User: My target is an ArsR/SmtB family transcription factor from Maritimibacter. What is its binding site like?

Target: MSLVQTFAALADPTRLALVSQLAGGPANVSELSEAHSLSQPAISKHLKVLEKAGLIETTVQGQTRPRKLVANNLQQVDLWLNAFRSLWDARLDRLGDFLDDGEDLQ

Starting 94-residue minibinder: SNSMENMIEALKKKAEKAKKKGRKNYAELLEEMIEVFEEAANDPNATFEEVSKALDEFIERQAKKYGLEGEEDPLGTLKDPATEFKIAFIIARL

Co-folded model of the target and the binder:
């Protein structure tokens, strides 16, 4: 599992919303399509990205195939992101320089 | 403490540093971000949809305030801490 690929999978508003819903329990494509107002093919495409990243898995329940969150892998993403905070922290300071350029009395 | 609390503490230290350096606009932006993060972290009934909307609105307010509507560079900078916070929020509510 590539942590960079996993972060890229989560850096999408729709995919974060899907993960958030699955944190409350498994759901199939039809349920997710209705809840997020997206077509089933669109939801399926997002789910494939999440599954390839190892963040969800497909189970079998009768004639349905609910998706289920792989919570342990998501928790590892959080620990990993702490190591990368320095990457955006410096960029945030540069944004600060931009915001105050017109008020810099130097 | 959880990752949300760690992020909030880091931003508070950054805001204090910005104030001491006279970086008024940056300090104000950081304080507004902290308010959004704290409201989410301190409300056990907050939903991911509400938190996501508040962060999007925060970014839009900054873009409008500084005349940056349609600019990706300054808004893209804010998307990274916003995304990290959303992940931390989901994990804390598992």
């Amino acid at each position: 599992m590539s942590l960079v690929q996993t972060f890229a999978a989560l850096a999408d508003p729709t995919r974060l919303a899907l993960v958030s819903q699955l944190a409350g329990g498994p759901a199939n494509v039809s349920e997710l399509s209705e809840a997020h107002s997206l077509s089933q093919p669109a939801i399926s495409k997002h789910l494939k990205v999440l599954e390839k990243a190892g963040l969800i898995e497909t189970t079998v329940q009768g004639q349905t195939r609910p998706r289920k969150l792989v919570a342990n892998n998501l928790q590892q993403v959080d620990l990993w992101l702490n190591a990368f905070r320095s990457l955006w922290d410096a960029r945030l300071d540069r944004l600060g320089d931009f915001l105050d350029d017109g008020e810099d009395l130097q | 403490s959880n990752s949300m609390e760690n992020m909030i503490e880091a931003l508070k230290k950054k805001a204090e540093k910005a104030k001491k350096k006279g970086r008024k606009n940056y300090a104000e932006l950081l304080e507004e971000m902290i308010e959004v993060f704290e409201e989410a972290a301190n409300d056990p009934n907050a939903t991911f949809e509400e938190v996501s909307k508040a962060l999007d609105e925060f970014i839009e307010r900054q873009a409008k305030k500084y005349g940056l509507e349609g600019e990706e560079d300054p808004l893209g900078t804010l998307k990274d801490p916003a995304t990290e916070f959303k992940i931390a929020f989901i994990i804390a509510r598992l």

Model: The site is mostly helical, drawing on both ends of the target chain and mixing hydrophobic with charged residues. All structures and binding effects here are computed predictions, not measurements. Each candidate is compared with the baseline, the best design so far.

User: Is mutating binder arginine 23 to lysine expected to increase affinity?

Model: No, no change is expected. This loop residue loses a hydrogen bond to the backbone of target Asp93, but lysine stays positive and keeps the salt bridge to Asp97, which may suffice. Arginine stays.

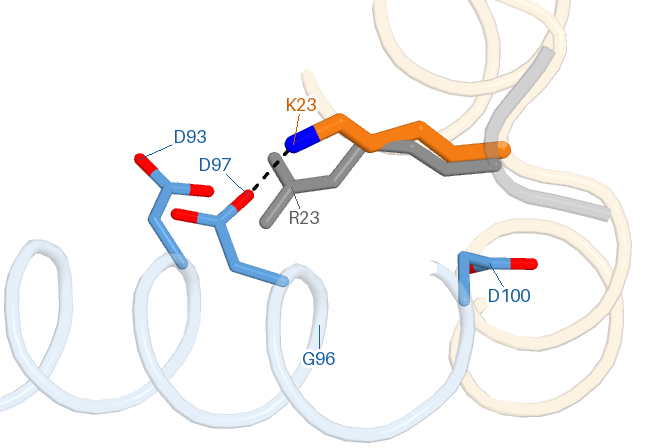
Arginine 23 (gray) to lysine (orange), with target Asp93, Asp97 and Asp100 (blue). Dashes in these pictures mark polar contacts in a single prediction; the text counts only contacts that most of the models share.

User: If we changed isoleucine 90 to valine, should the binder improve?

Model: No, expect no meaningful change. In helix 4, isoleucine lies against target Leu16, Val19 and Ser20. The smaller valine reaches only Ser20, a loss that seems tolerable. The baseline stands.

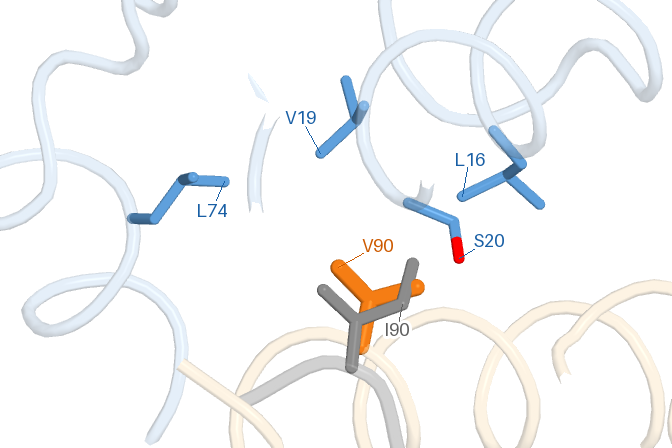
Isoleucine 90 to valine, with target Leu16, Val19 and Ser20.

User: Should I prioritize asparagine 25 to aspartate with proline 74 to serine?

Model: No, predicted binding falls. Asparagine hydrogen bonds to the backbone of target Leu99 and touches Asp100, while proline grazes Leu95. The candidate cannot be placed reliably. Repulsion from target Asp100 is plausible, but either mutation could be responsible.

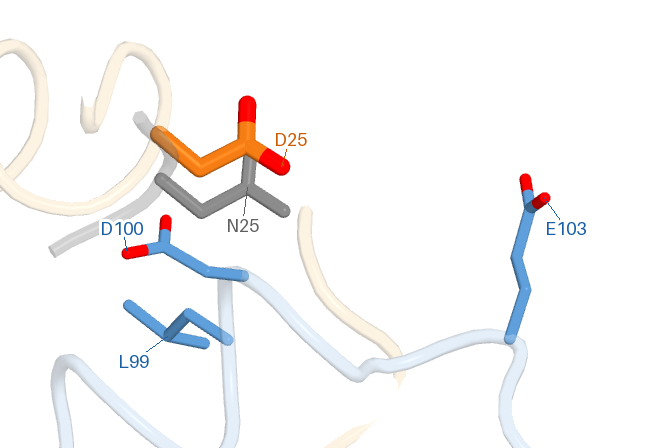
Asparagine 25 to aspartate, with target Leu99, Asp100 and Glu103.

User: Should lysine 86 to glutamine go into affinity maturation?

Model: It is optional; predicted binding seems unaffected. This helix 4 position lets go of target Leu16, while binder Leu94 picks up target Leu69 and Ala71, perhaps compensating. Lysine stays.

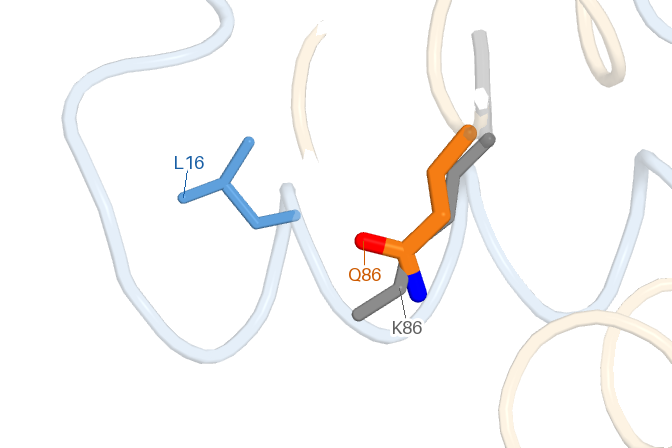
Lysine 86 to glutamine, with target Leu16.

User: Does lysine 24 to asparagine raise, lower or preserve binding?

Model: It is predicted to preserve it. Both residues hydrogen bond to target Asp100 through their own backbone, so the side chain probably matters little. The baseline is unchanged.

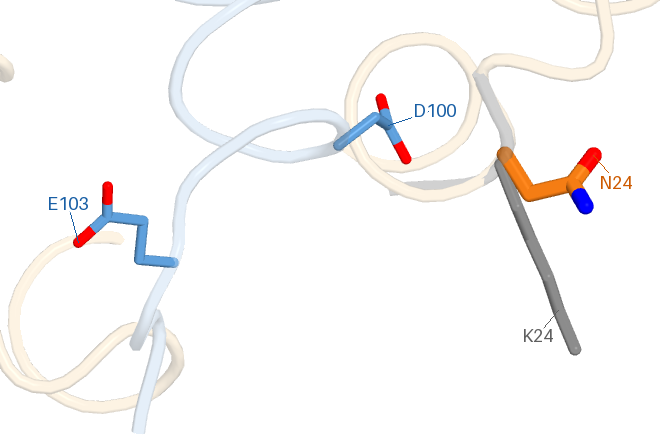
Lysine 24 to asparagine, with target Asp100 and Glu103.

User: Is glutamate 84 to arginine an upgrade over the baseline?

Model: No, it's a predicted downgrade. From helix 4, glutamate rests against target Leu81 and Trp88 and forms a salt bridge with Arg85. A positive side chain might repel that arginine, though the new arrangement is uncertain.

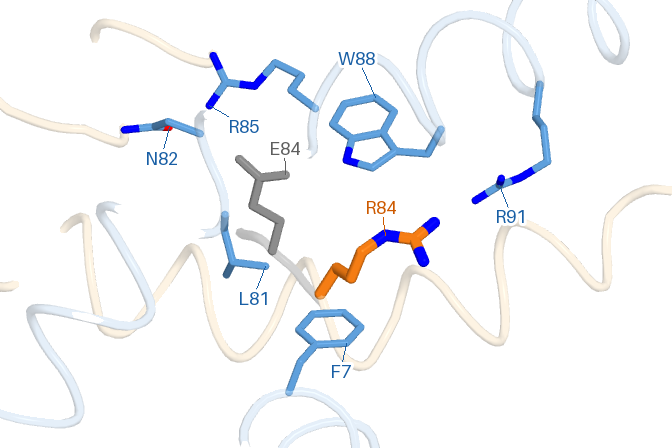
Glutamate 84 to arginine, overlaid on the earlier pose, with target Leu81, Arg85 and Trp88.

User: Is isoleucine 91 to asparagine expected to increase affinity?

Model: No, a decrease is expected. Isoleucine, late in helix 4, nestles against target Leu74, Gln75 and Asp78. No dependable complex emerges with asparagine, whose polar amide probably replaces that hydrocarbon packing poorly.

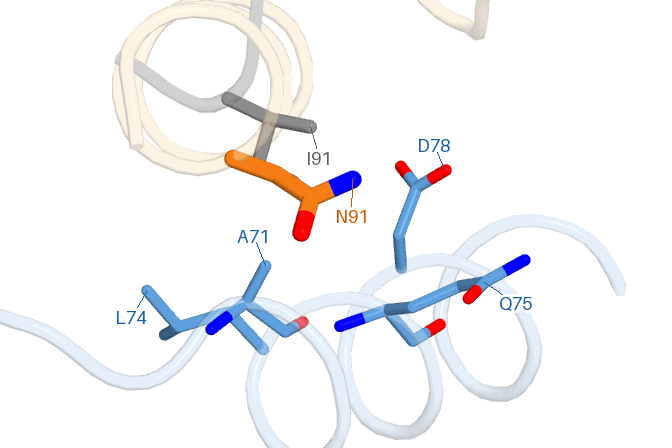
Isoleucine 91 to asparagine, with target Leu74, Gln75 and Asp78.

User: If we introduced asparagine 25 to arginine and isoleucine 87 to glycine, should we expect improvement?

Model: No, expect a decline. Asparagine meets target Leu99 and Asp100, and isoleucine covers target Leu10 and Leu81. Glycine removes that hydrophobic side chain and may loosen helix 4, but the new contacts are unclear and neither mutation is tested alone.

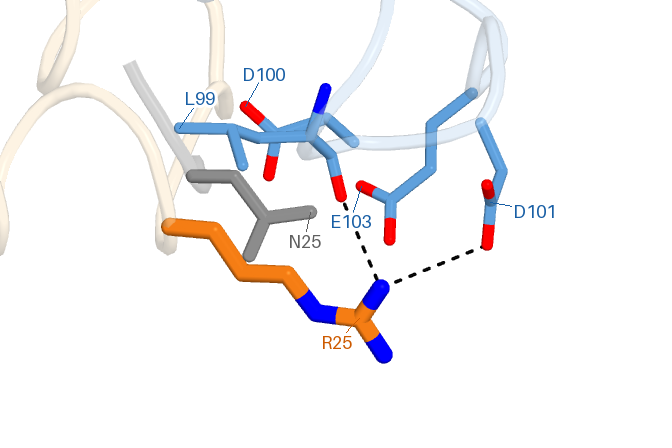
Asparagine 25 to arginine, with target Leu99, Asp100 and Asp101.

User: Should I prioritize lysine 14 to glutamine with tyrosine 26 to phenylalanine?

Model: Yes, predicted binding rises, and both enter the baseline. In helix 1, glutamine gives up salt bridges to target Asp89 and Asp93. In helix 2, phenylalanine loses the hydroxyl's hydrogen bonds but keeps its ring against target Leu92, Asp93 and Gly96. Binder Arg23 gains a salt bridge to target Asp93. The lost polar contacts seem dispensable, though neither mutation can be credited separately.

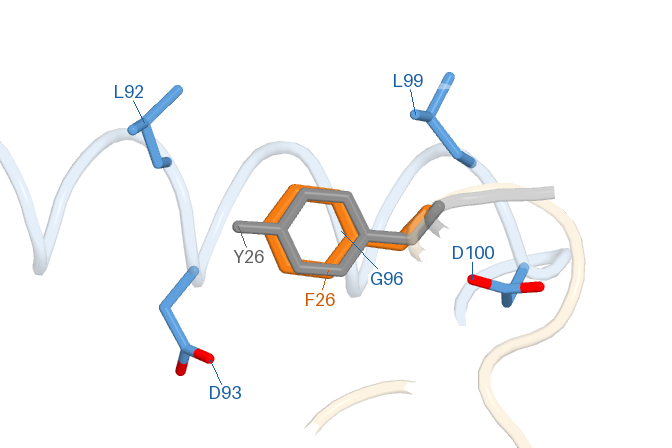
Tyrosine 26 to phenylalanine, with target Leu92, Asp93 and Gly96.

User: Should threonine 77 to asparagine go into affinity maturation?

Model: It is optional; modelled binding holds steady. This helix 4 residue trades contact with target Leu92 for a hydrogen bond to the backbone of Arg91, apparently an even exchange. Threonine stays.

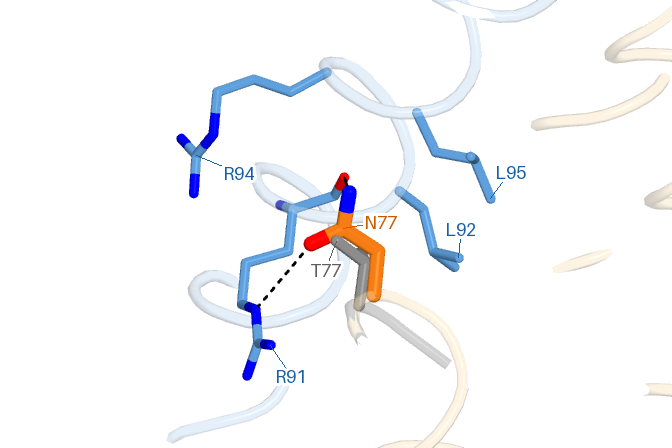
Threonine 77 to asparagine, with target Arg91, Leu92 and Leu95.

User: Does leucine 78 to isoleucine with lysine 86 to alanine raise, lower or preserve binding?

Model: It lowers predicted binding sharply. Leucine contacts target Leu95 and lysine target Leu16, but the candidate has no trustworthy placement. Since position 86 tolerates glutamine, suspicion leans toward isoleucine, whose branching near the backbone suits helices less well. Alanine could still contribute.

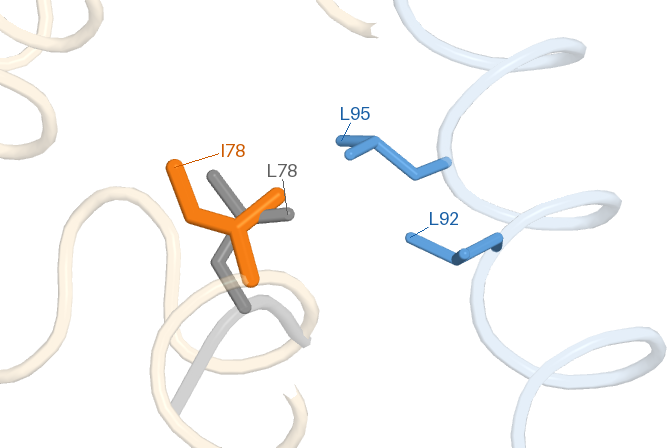
Leucine 78 to isoleucine, with target Leu92 and Leu95.

User: Is glutamate 84 to aspartate an upgrade?

Model: No, a downgrade is predicted. Aspartate keeps the salt bridge to target Arg85 and a hydrogen bond to Trp88, but loses glutamate's packing against Phe7, Leu81 and Trp88. It is one carbon shorter, suggesting that charge cannot substitute for reach.

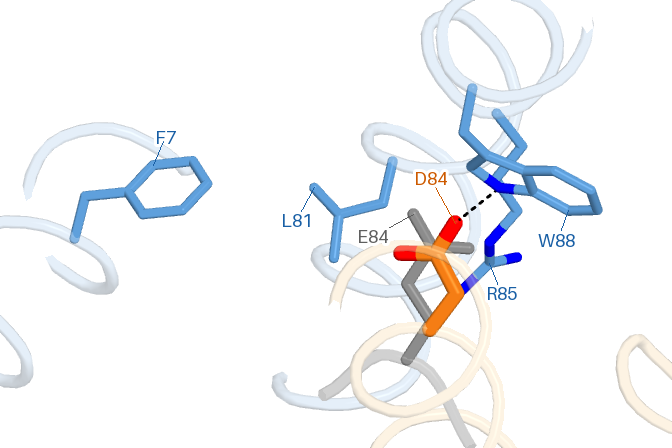
Glutamate 84 to aspartate, with target Phe7, Leu81, Arg85 and Trp88.

User: Is leucine 75 to lysine expected to increase affinity?

Model: No, a decrease is expected. Leucine only brushes target Leu95, and lysine makes no lasting contact. Farther along helix 4, binder Thr83 and Glu84 lose target Phe7, which the local contacts do not explain.

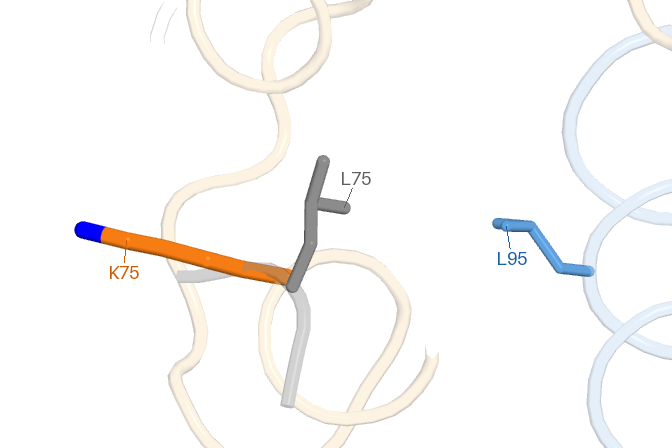
Leucine 75 to lysine, with target Leu95.

User: If we changed tyrosine 66 to leucine, should the binder improve?

Model: No, expect about the same binding. Either side chain reaches target Leu99 from helix 3, so the ring appears unnecessary. The baseline keeps tyrosine.

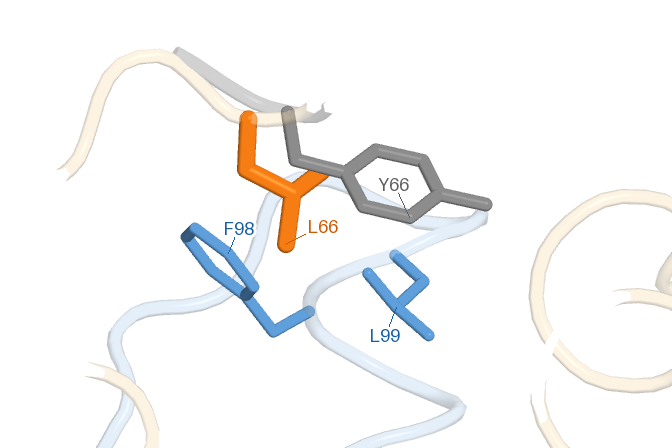
Tyrosine 66 to leucine, with target Phe98 and Leu99.

User: Should I prioritize phenylalanine 26 to valine?

Model: No, predicted binding falls steeply. The ring spans target Leu92, Asp93 and Gly96, where glycine leaves room for a bulky partner. Valine is probably too short to fill that space, although its placement is unresolved.

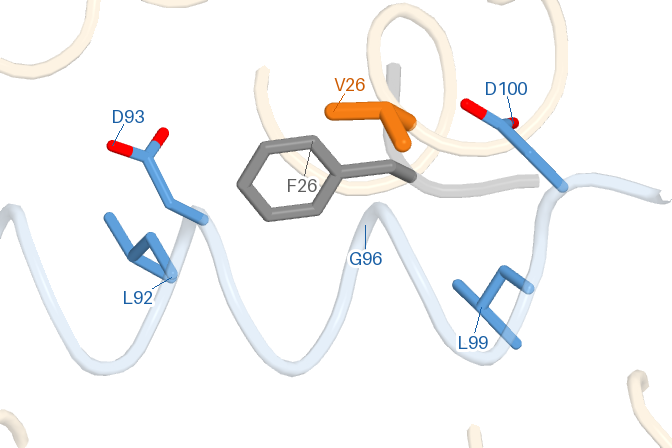
Phenylalanine 26 to valine, with target Leu92, Asp93 and Gly96.

User: Should glutamine 14 to tyrosine with leucine 78 to valine go into affinity maturation?

Model: No, the pair is predicted to undermine binding severely. Glutamine skims target Asp89 and Leu92, and leucine meets Leu95; their replacements cannot be located with confidence. Branching near the backbone at position 78 is again suspect, but the bulky tyrosine may also matter.

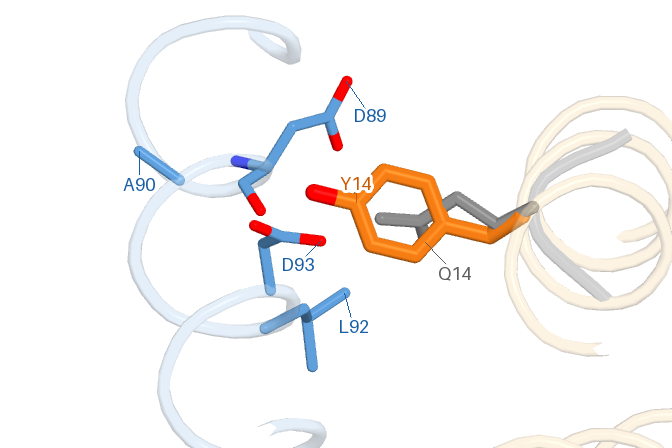
Glutamine 14 to tyrosine, overlaid on the earlier pose, with target Asp89, Leu92 and Asp93.

User: Does glutamate 84 to methionine raise, lower or preserve binding?

Model: It raises predicted binding and joins the baseline. Methionine keeps the packing against target Phe7, Leu81 and Trp88 while dropping the Arg85 salt bridge and Trp88 hydrogen bond. Alongside the arginine and aspartate results, this suggests a hydrophobic patch best served by a long, uncharged side chain.

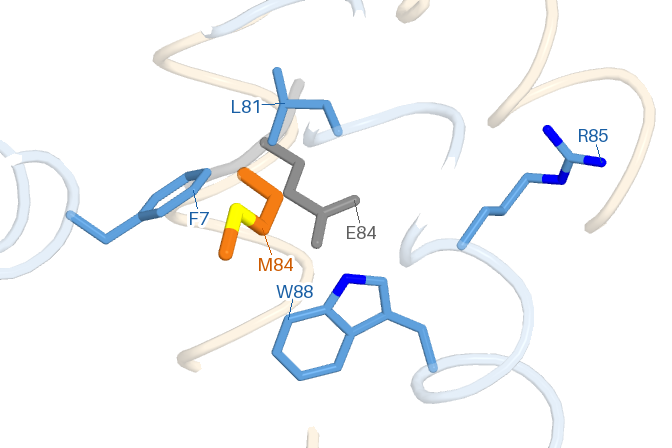
Glutamate 84 to methionine, with target Phe7, Leu81, Arg85 and Trp88.

User: Is proline 81 to arginine an upgrade?

Model: Yes, it's a large predicted upgrade, and it is kept. Proline touches only target Trp88. Arginine retains that contact, hydrogen bonds to the same residue's backbone, reaches target Leu92 and forms a salt bridge with Asp89. Its long stem and positive tip seem to match this mixed surface, and removing proline may also steady helix 4.

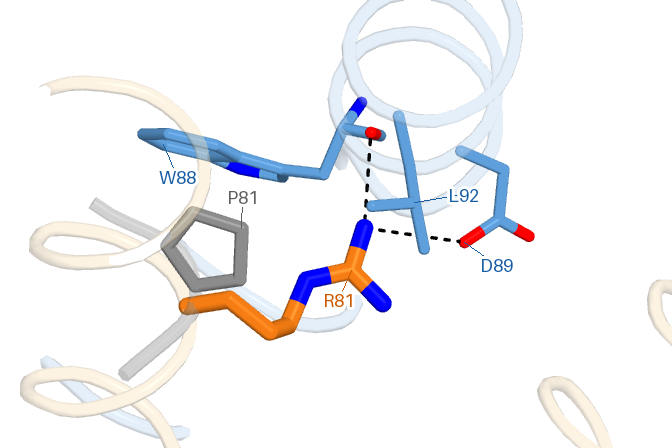
Proline 81 to arginine, with target Trp88, Asp89 and Leu92.

User: Which design is best overall?

Model: The one combining lysine 14 to glutamine, tyrosine 26 to phenylalanine, glutamate 84 to methionine and proline 81 to arginine. It is predicted to bind far better than the start.

Its sequence: SNSMENMIEALKKQAEKAKKKGRKNFAELLEEMIEVFEEAANDPNATFEEVSKALDEFIERQAKKYGLEGEEDPLGTLKDRATMFKIAFIIARL

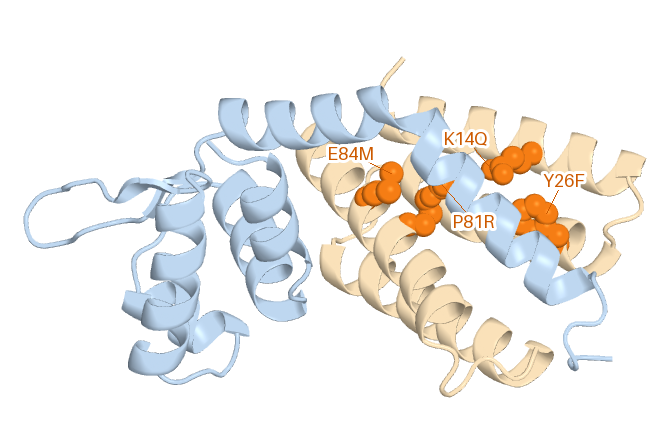
The final complex, with the target pale blue, the binder pale orange and the mutated side chains as orange spheres.

User: What does this target want from a binder?

Model: The predictions favor a hydrophobic face on binder helix 4: a long, uncharged Met84 against target Phe7, Leu81 and Trp88, and Ile91 against target Leu74. Binder Leu78 and Ile87 also look worth keeping, though that evidence comes from paired mutations. A long, positive residue is favored at binder position 81, beside target Asp89, and an aromatic ring at 26, over target Leu92 and Gly96.

Binder positions 23, 24, 66, 77, 86 and 90 tolerate the single mutations tried. The predictions disfavor valine at 26, lysine at 75, aspartate or arginine at 84 and asparagine at 91, and, less certainly, a charge at 25, isoleucine or valine at 78 and glycine at 87.